The target is an outer membrane protein OmpA-like transmembrane domain-containing protein from a Burkholderiales bacterium.

Target sequence: MDMKKLIAAAALLACVGGASAQVYVGGALGATNQDVDCQGASKCDKNAVGGKLYAGYAIDPVFALEAGYANFGKFSASGNVSGVGLVSVDLRSSAVFILGAIRGTVAPDMKLVGRLGMANVTSKIDVSVPSASGSDSMSEISAYYGIGLEYTINKNLSASVEADFTKAADVAETGNGLIRMISVGAQYRF

Starting binder: SQEEFDAAYREAQANGMSPFDFIMMYMLAQNMGPEAAEEYRRAKKEGKPVNRLRILLYLIKHFN

In silico complex, binder last:
Amino acid sequence: MDMKKLIAAAALLACVGGASAQVYVGGALGATNQDVDCQGASKCDKNAVGGKLYAGYAIDPVFALEAGYANFGKFSASGNVSGVGLVSVDLRSSAVFILGAIRGTVAPDMKLVGRLGMANVTSKIDVSVPSASGSDSMSEISAYYGIGLEYTINKNLSASVEADFTKAADVAETGNGLIRMISVGAQYRF
Amino acid sequence: SQEEFDAAYREAQANGMSPFDFIMMYMLAQNMGPEAAEEYRRAKKEGKPVNRLRILLYLIKHFN
């Protein structure tokens, strides 16, 4: 499923009759980390900037269904290799997810949220040398889970701090490394 | 040389080798000998797991 179809599906869910007070959308931006073996390479960065966009349907005050997209950014490494020149490696991961969400009030205007479900995680590896480049990609279904705190700003708007976790696809036999995202976000309830 | 690289790259593409795998084999041959590149190709052909990222990072660290 491509991005345009996901955006269209989210828009249709928001426009469905009876969607007002039960439908919400949200987004978050933050830092990501992917667990890969750098073998001590000095130019190996396991951290990136990522984000997510999602739509949800509150079944009741406790339970909701969510669907969305996360981009976890780029892991990169580079260095010179004898006889070849400068070599650059990029590993990018993104996910399309469907989650159940459970919320509980822990303080005035604050809710603890737990998320659990499945994602189709797509990972792509790119290698570049002075004369050529190559890439490979793979998609796998993985568990997607997270925890967060939501602060209610007003009847429609909340702010959040969230931690999300999933596993990268095993592209180029890199292994199914754990991806972590710590983010701040906002959520709008219709 | 660049000419040798380009000729080998075109030959590999004609034989259906992915650009990624060609770059891997080229770097292995240059730094660890043609036997290492052949081992890579054979492992890929047999469907054995080959951690391409680990190999790339190893080459970057040890053959600069």

All structures and outcomes here are model predictions, so experiments might show different effects on binding.

## Q30N and L53I

What happens if the starting binder, our first template, takes Q30N in helix 2 and L53I in helix 4? The design is inferior by the score. Neither version is placed reliably on the target, so contacts cannot explain the difference.

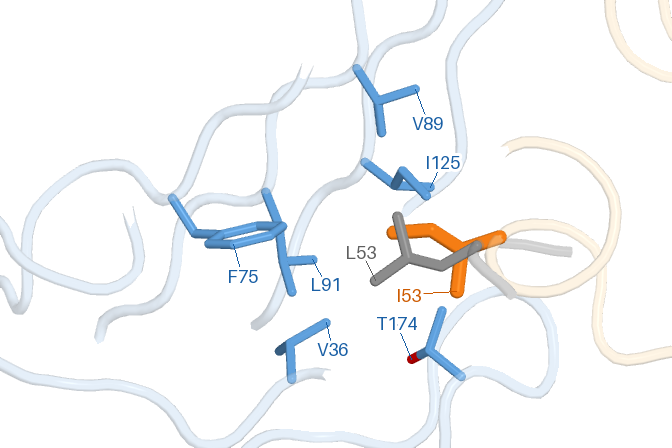
L53I is shown near target V36, F75 and I125, with the old side chain gray, the new one orange and target residues blue. These views use one predicted model apiece and draw its polar contacts as dashes; a bond that most other predictions lack is treated as absent in the text.

## I23Q and R54Q

What about glutamines in those same helices, through I23Q and R54Q? This pair is also inferior by the score. A hydrophobic side chain and a positive charge are gone, but the binding position remains too uncertain to interpret either change.

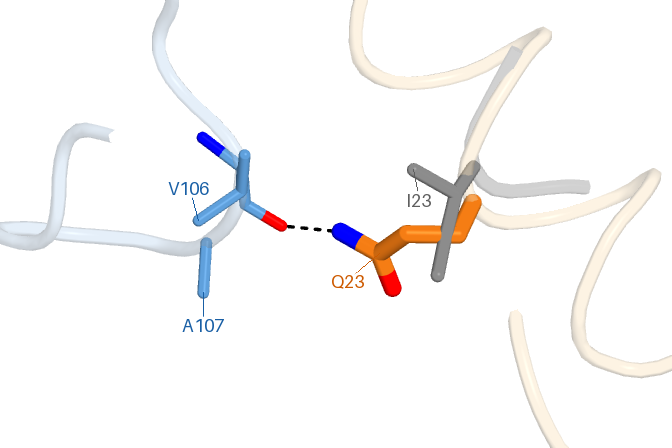
I23Q is shown near target V106 and A107, with the old binder laid onto the new pose.

## K44R

How much can K44R, one positive residue for another in helix 3, matter? By the score it is far superior, and it becomes the template. The binder now has a well-defined pose. Arginine offers more hydrogen-bond donors than lysine, yet R44 makes no consistent target contact here, leaving the gain unexplained.

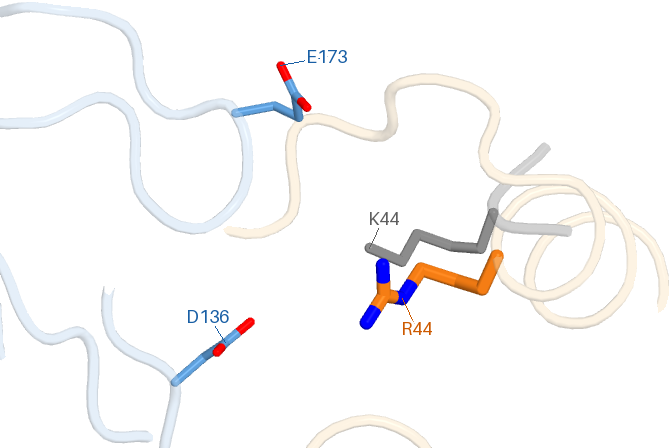
K44R is shown with target D136 and E173.

## I23V and I60Y

Can helix 2 take the smaller I23V while helix 4 takes the larger I60Y? The result is far inferior by the score, with no dependable pose. In the template, I23 rests against target V127, V129, A132 and S133, and I60 against target S78, G79 and V87. Valine may underfill the first site, or tyrosine crowd the second.

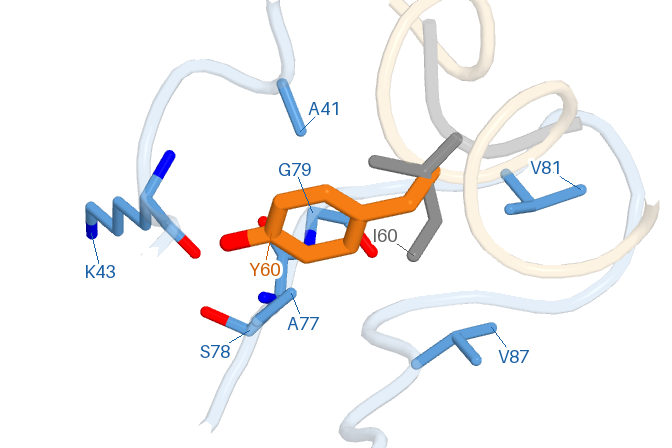
I60Y is laid onto the earlier pose, near target S78, G79 and V87.

## N31Q and N51R

Suppose two asparagines grow longer, with N31Q in helix 2 and N51R in a loop? The design is far inferior by the score, and its placement becomes uncertain. N31 had hydrogen-bonded to the backbone of target S82, and N51 to that of target E173. Longer side chains may overshoot these partners.

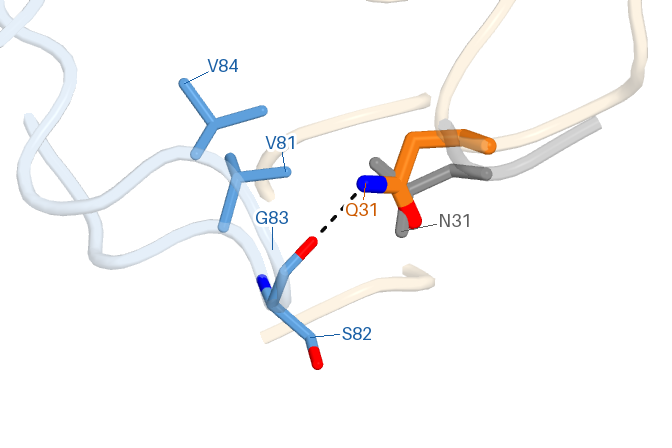
N31Q is shown beside target V81, S82 and G83.

## Y26F and L53F

How do two phenylalanines, Y26F and L53F, fare? They are inferior by the score. Binder position 26 touches target V84 with or without its hydroxyl. Position 53 keeps target T174, trades I125 for V36 and V89, and adds a backbone hydrogen bond with A172. Meanwhile, binder Q2 loses its bond to target S131 and binder P49 leaves target E173, which may offset the gains.

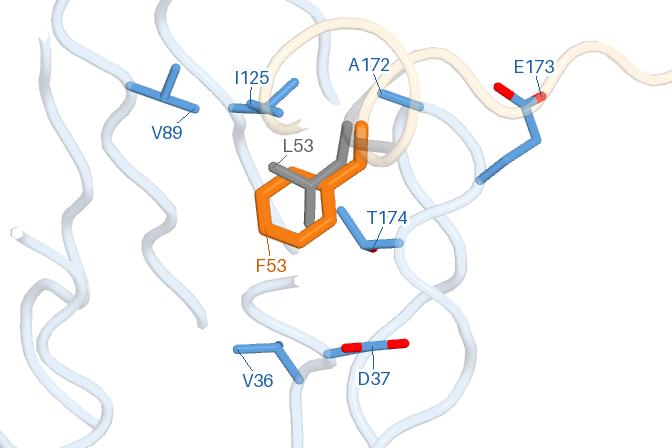
L53F is shown among target V36, V89, I125 and A172.

## L53F and N64I

And if L53F is paired with N64I at the binder's C-terminus? Again the design is inferior by the score. F53 keeps target I125 and T174 while adding V36 and the A172 backbone bond. I64 settles against target S82, which N64 only grazed. Binder P19 and F20 gain contacts along target G134 to D136, but binder Q2 and F5 lose target S131. Both F53 designs disturb helix 1's hold, though neither isolates the cause.

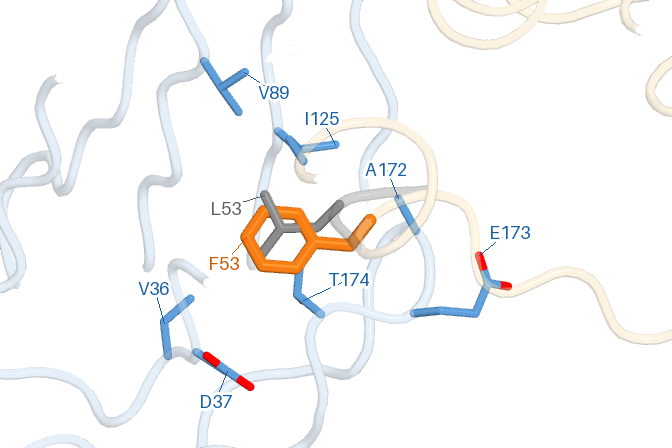
L53F is shown with target V36, I125, A172 and T174.

## N51R and R52K

What do N51R and R52K do at the start of helix 4? The score rates them far inferior, and no reliable pose remains. R52 had formed a salt bridge with target D136 and a backbone bond with target A172. Lysine keeps the charge, so suspicion falls on N51R, present in an earlier pose loss too, though never tested alone.

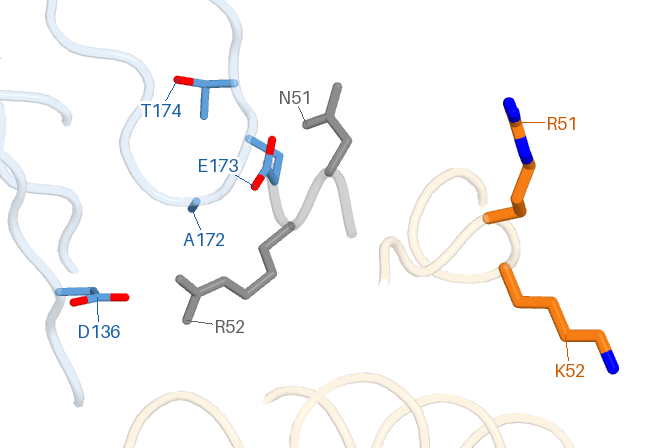
R52K and N51R are laid onto the earlier pose, near target D136, A172 and E173.

## V50L

Is there room for one more carbon, with V50L in the binder's loop? This design is far inferior by the score. V50 only brushes target A172 and E173, so its contacts hardly explain why the pose becomes uncertain. Leucine might alter the loop's shape.

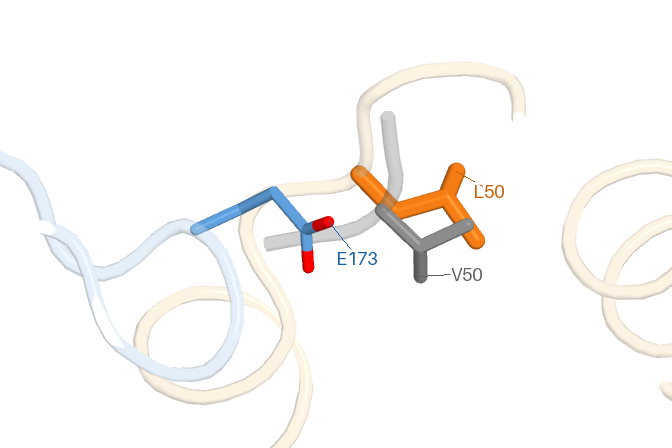
V50L is shown beside target E173.

## M32I and R52Q

What follows from M32I in helix 2 together with R52Q? The design is superior by the score, and both mutations enter the template. Position 32 has no lasting target contact either way. Q52 replaces the salt bridge to target D136 with a hydrogen bond and gives up target A172.

Binder F20 and Q30 gain contacts with target D136 and G83 respectively, while binder N51 and L53 lose target E173 and T174. Binder D21 also comes near the like-charged D136. A neutral donor appears sufficient at position 52, although the credit cannot be divided between the mutations.

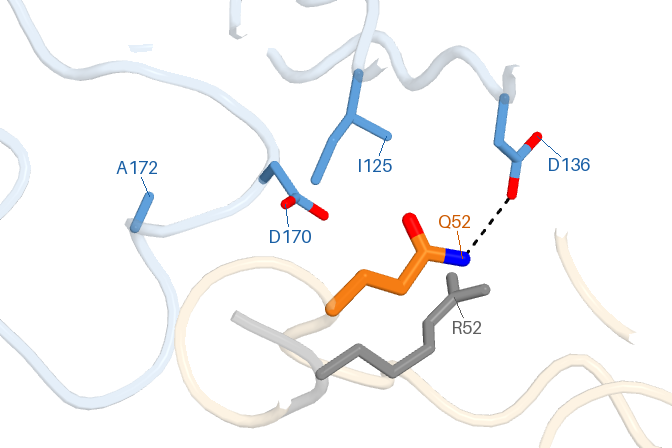
R52Q is shown with target I125, D136 and A172.

## P19Y and F63Y

Would tyrosines suit helix 2 and the tail, as P19Y and F63Y? By the score they are far inferior, and the binder has no clear placement. P19 had lain lightly against target S133 and G134, while F63 bonded to target S82 through its backbone. Tyrosine could preserve those bonds, so replacing the rigid proline is a plausible cause.

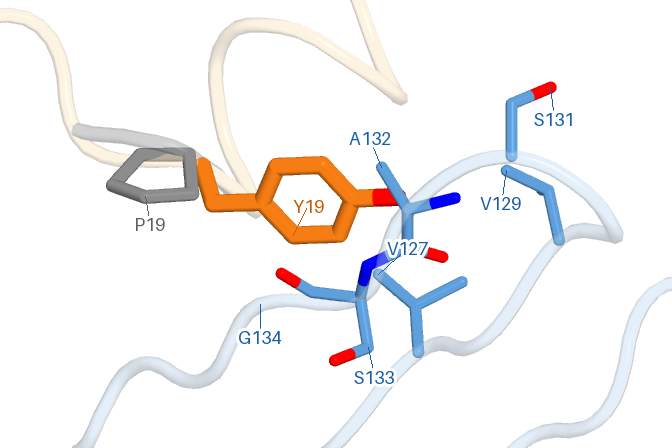
P19Y is laid onto the earlier pose, near target A132, S133 and G134.

## L57E and N64T

How does the template respond to L57E in helix 4 plus N64T? It yields a design far inferior by the score, without a trustworthy pose. L57 had skimmed target V36, D37 and A77, and N64's backbone had bonded to target S82. Glutamate near D37 could be repelled.

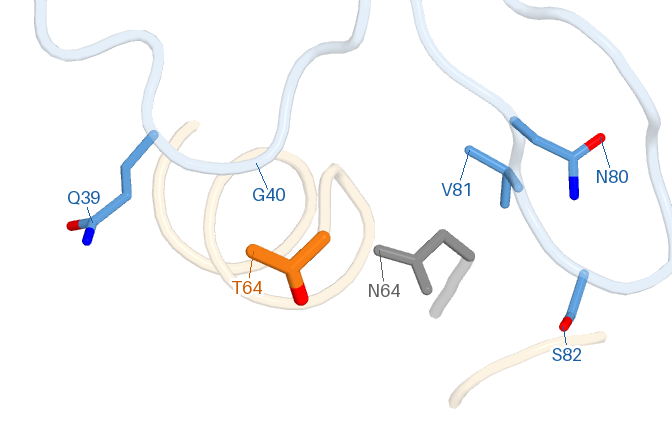
N64T is laid onto the earlier pose, near target N80, V81 and S82.

## N64T

What does N64T do alone? It too is far inferior by the score, though a pose survives. T64 lies against target G79 and N80 and loses the S82 bond. Binder Q30 and L59 also release target G83 and V81 respectively. Threonine's branching may shift the tail, and the previous setback need not depend on L57E.

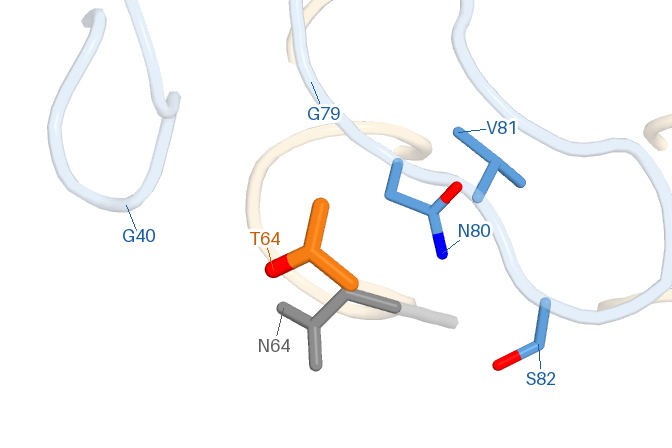
N64T is shown with target G79, N80 and S82.

## Q52D

Can Q52D put an acid where glutamine sits? The mutation proves far inferior by the score, and the pose is no longer dependable. Q52 had hydrogen-bonded to target D136. Aspartate is shorter, normally cannot donate that bond, and probably repels its partner.

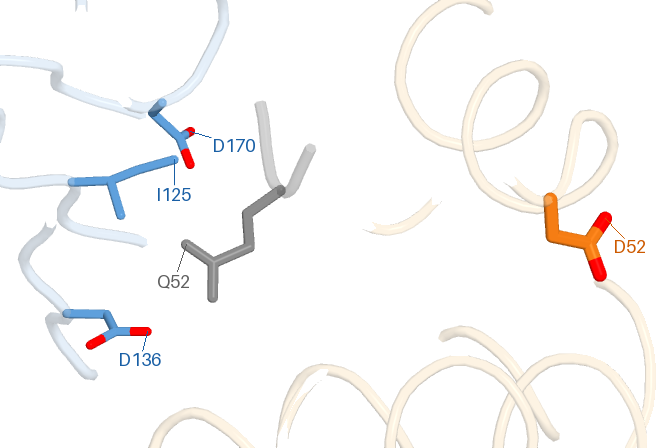
Q52D is laid onto the earlier pose, near target I125, D136 and D170.

## L56E

What about an acid one helical turn along, L56E? This design is likewise far inferior by the score, with its position unresolved. L56 had nestled against target V89 and V127. Burying a charge against these valines would mean shedding water with no polar partner in return.

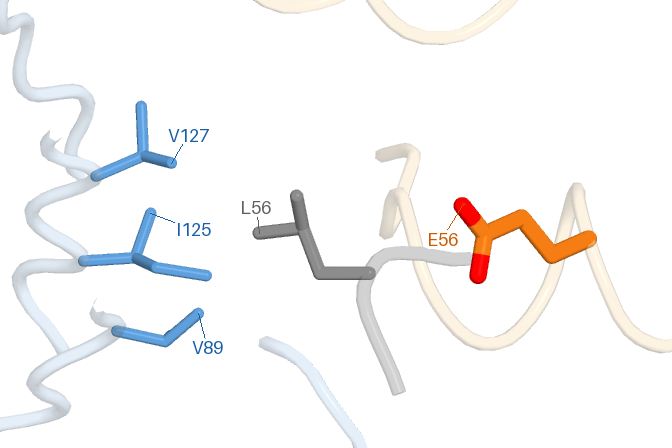
L56E is laid onto the earlier pose, near target V89, I125 and V127.

## P19F

Does a ring without a hydroxyl, P19F, suit helix 2? By the score it is far inferior, and confidence in the pose disappears. P19's light touch on target S133 and G134 explains little. Both aromatics tried here accompany a lost pose, suggesting too little room or a need for proline's rigidity.

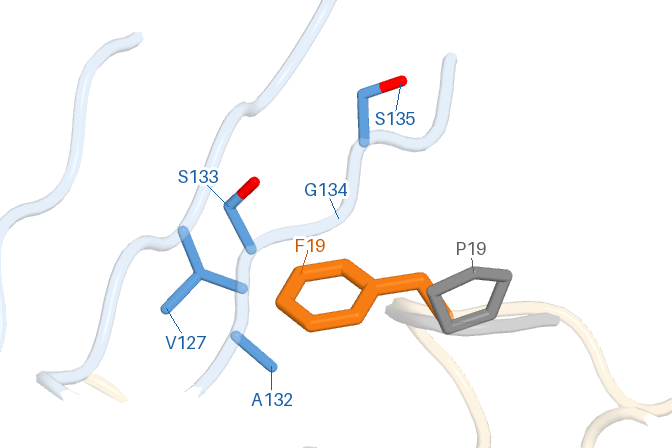
P19F is laid onto the earlier pose, near target S133, G134 and S135.

## M17Q and S18D

Can M17Q and S18D, in the loop before helix 2, make a difference? The design is superior by the score and becomes the template. Neither position holds a steady target contact before or after, so the effect seems indirect. Aspartate may cap the start of the helix.

Elsewhere, binder F5 moves from target S131 to V129, binder D6 bonds to S131, and Q52 packs against target D136. Binder Q30 loses target G83, but D21 is no longer close to D136, possibly easing repulsion.

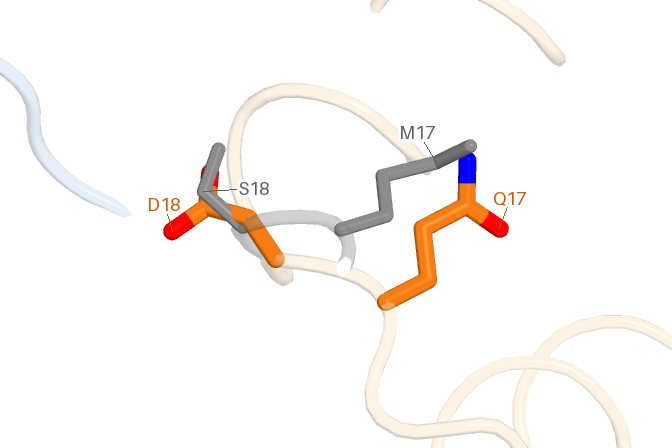
M17Q and S18D are shown, with no target residue close enough to draw.

## Q52I and K61W

What if helix 4 becomes more hydrophobic, through Q52I and K61W? The outcome is far inferior by the score. I52 keeps target I125 but cannot hydrogen-bond to D136. W61 lies against target Q39 and G40, sacrificing lysine's salt bridge to D37 and hydrogen bond to Q39. Binder N64 gains target N80, but binder L53, L56 and L59 lose target I125, V127 and V81 respectively. Either mutation could account for the drop.

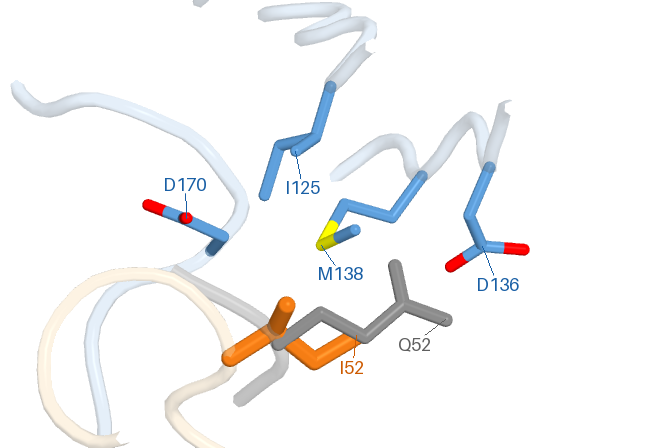
Q52I is shown with target I125, D136 and M138.

## What the target asks for

The best design carries M17Q, S18D, M32I, K44R and R52Q. It is far superior to the start by the score, and its interface is confidently predicted.

Final binder: SQEEFDAAYREAQANGQDPFDFIMMYMLAQNIGPEAAEEYRRARKEGKPVNQLRILLYLIKHFN

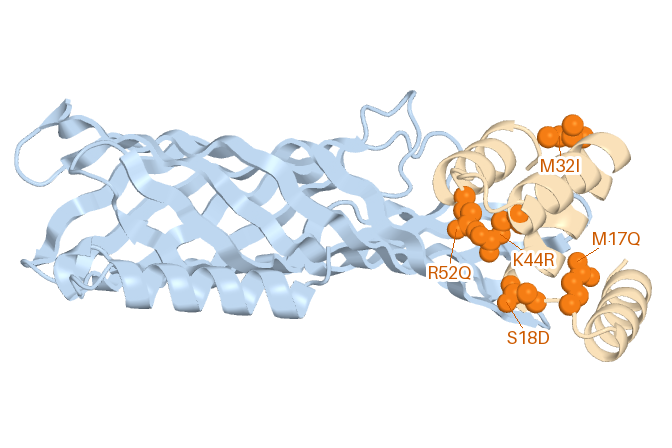
The final complex shows the target in pale blue and the binder in pale orange, with mutated side chains as orange spheres.

The predictions favor hydrophobic side chains against the target's strands. Binder F5, Y9, F20 and I23 cover the stretch from target I125 to D136. Y26, M27 and L59 meet the patch of target V81, V84 and V87. L53 sits on target F75 and I125, L56 on V89 and V127, and I60 on A41 and G79.

Around this core, the model favors matched polar partners. Target D136 takes a hydrogen bond from Q52 and, in the final design, a salt bridge from R44. Binder K61 pairs with target D37 and Q39, and Q2 and D6 with target S131. N31 and the backbones of F63 and N64 hold target S82.

The predictions argue against acids at binder positions 52 and 56, aromatics at 19, leucine at 50 and threonine at 64. Less certainly, since the mutations come in pairs, they disfavor arginine at 51, phenylalanine at 53 and trading polar contacts at 52 and 61 for hydrophobic bulk.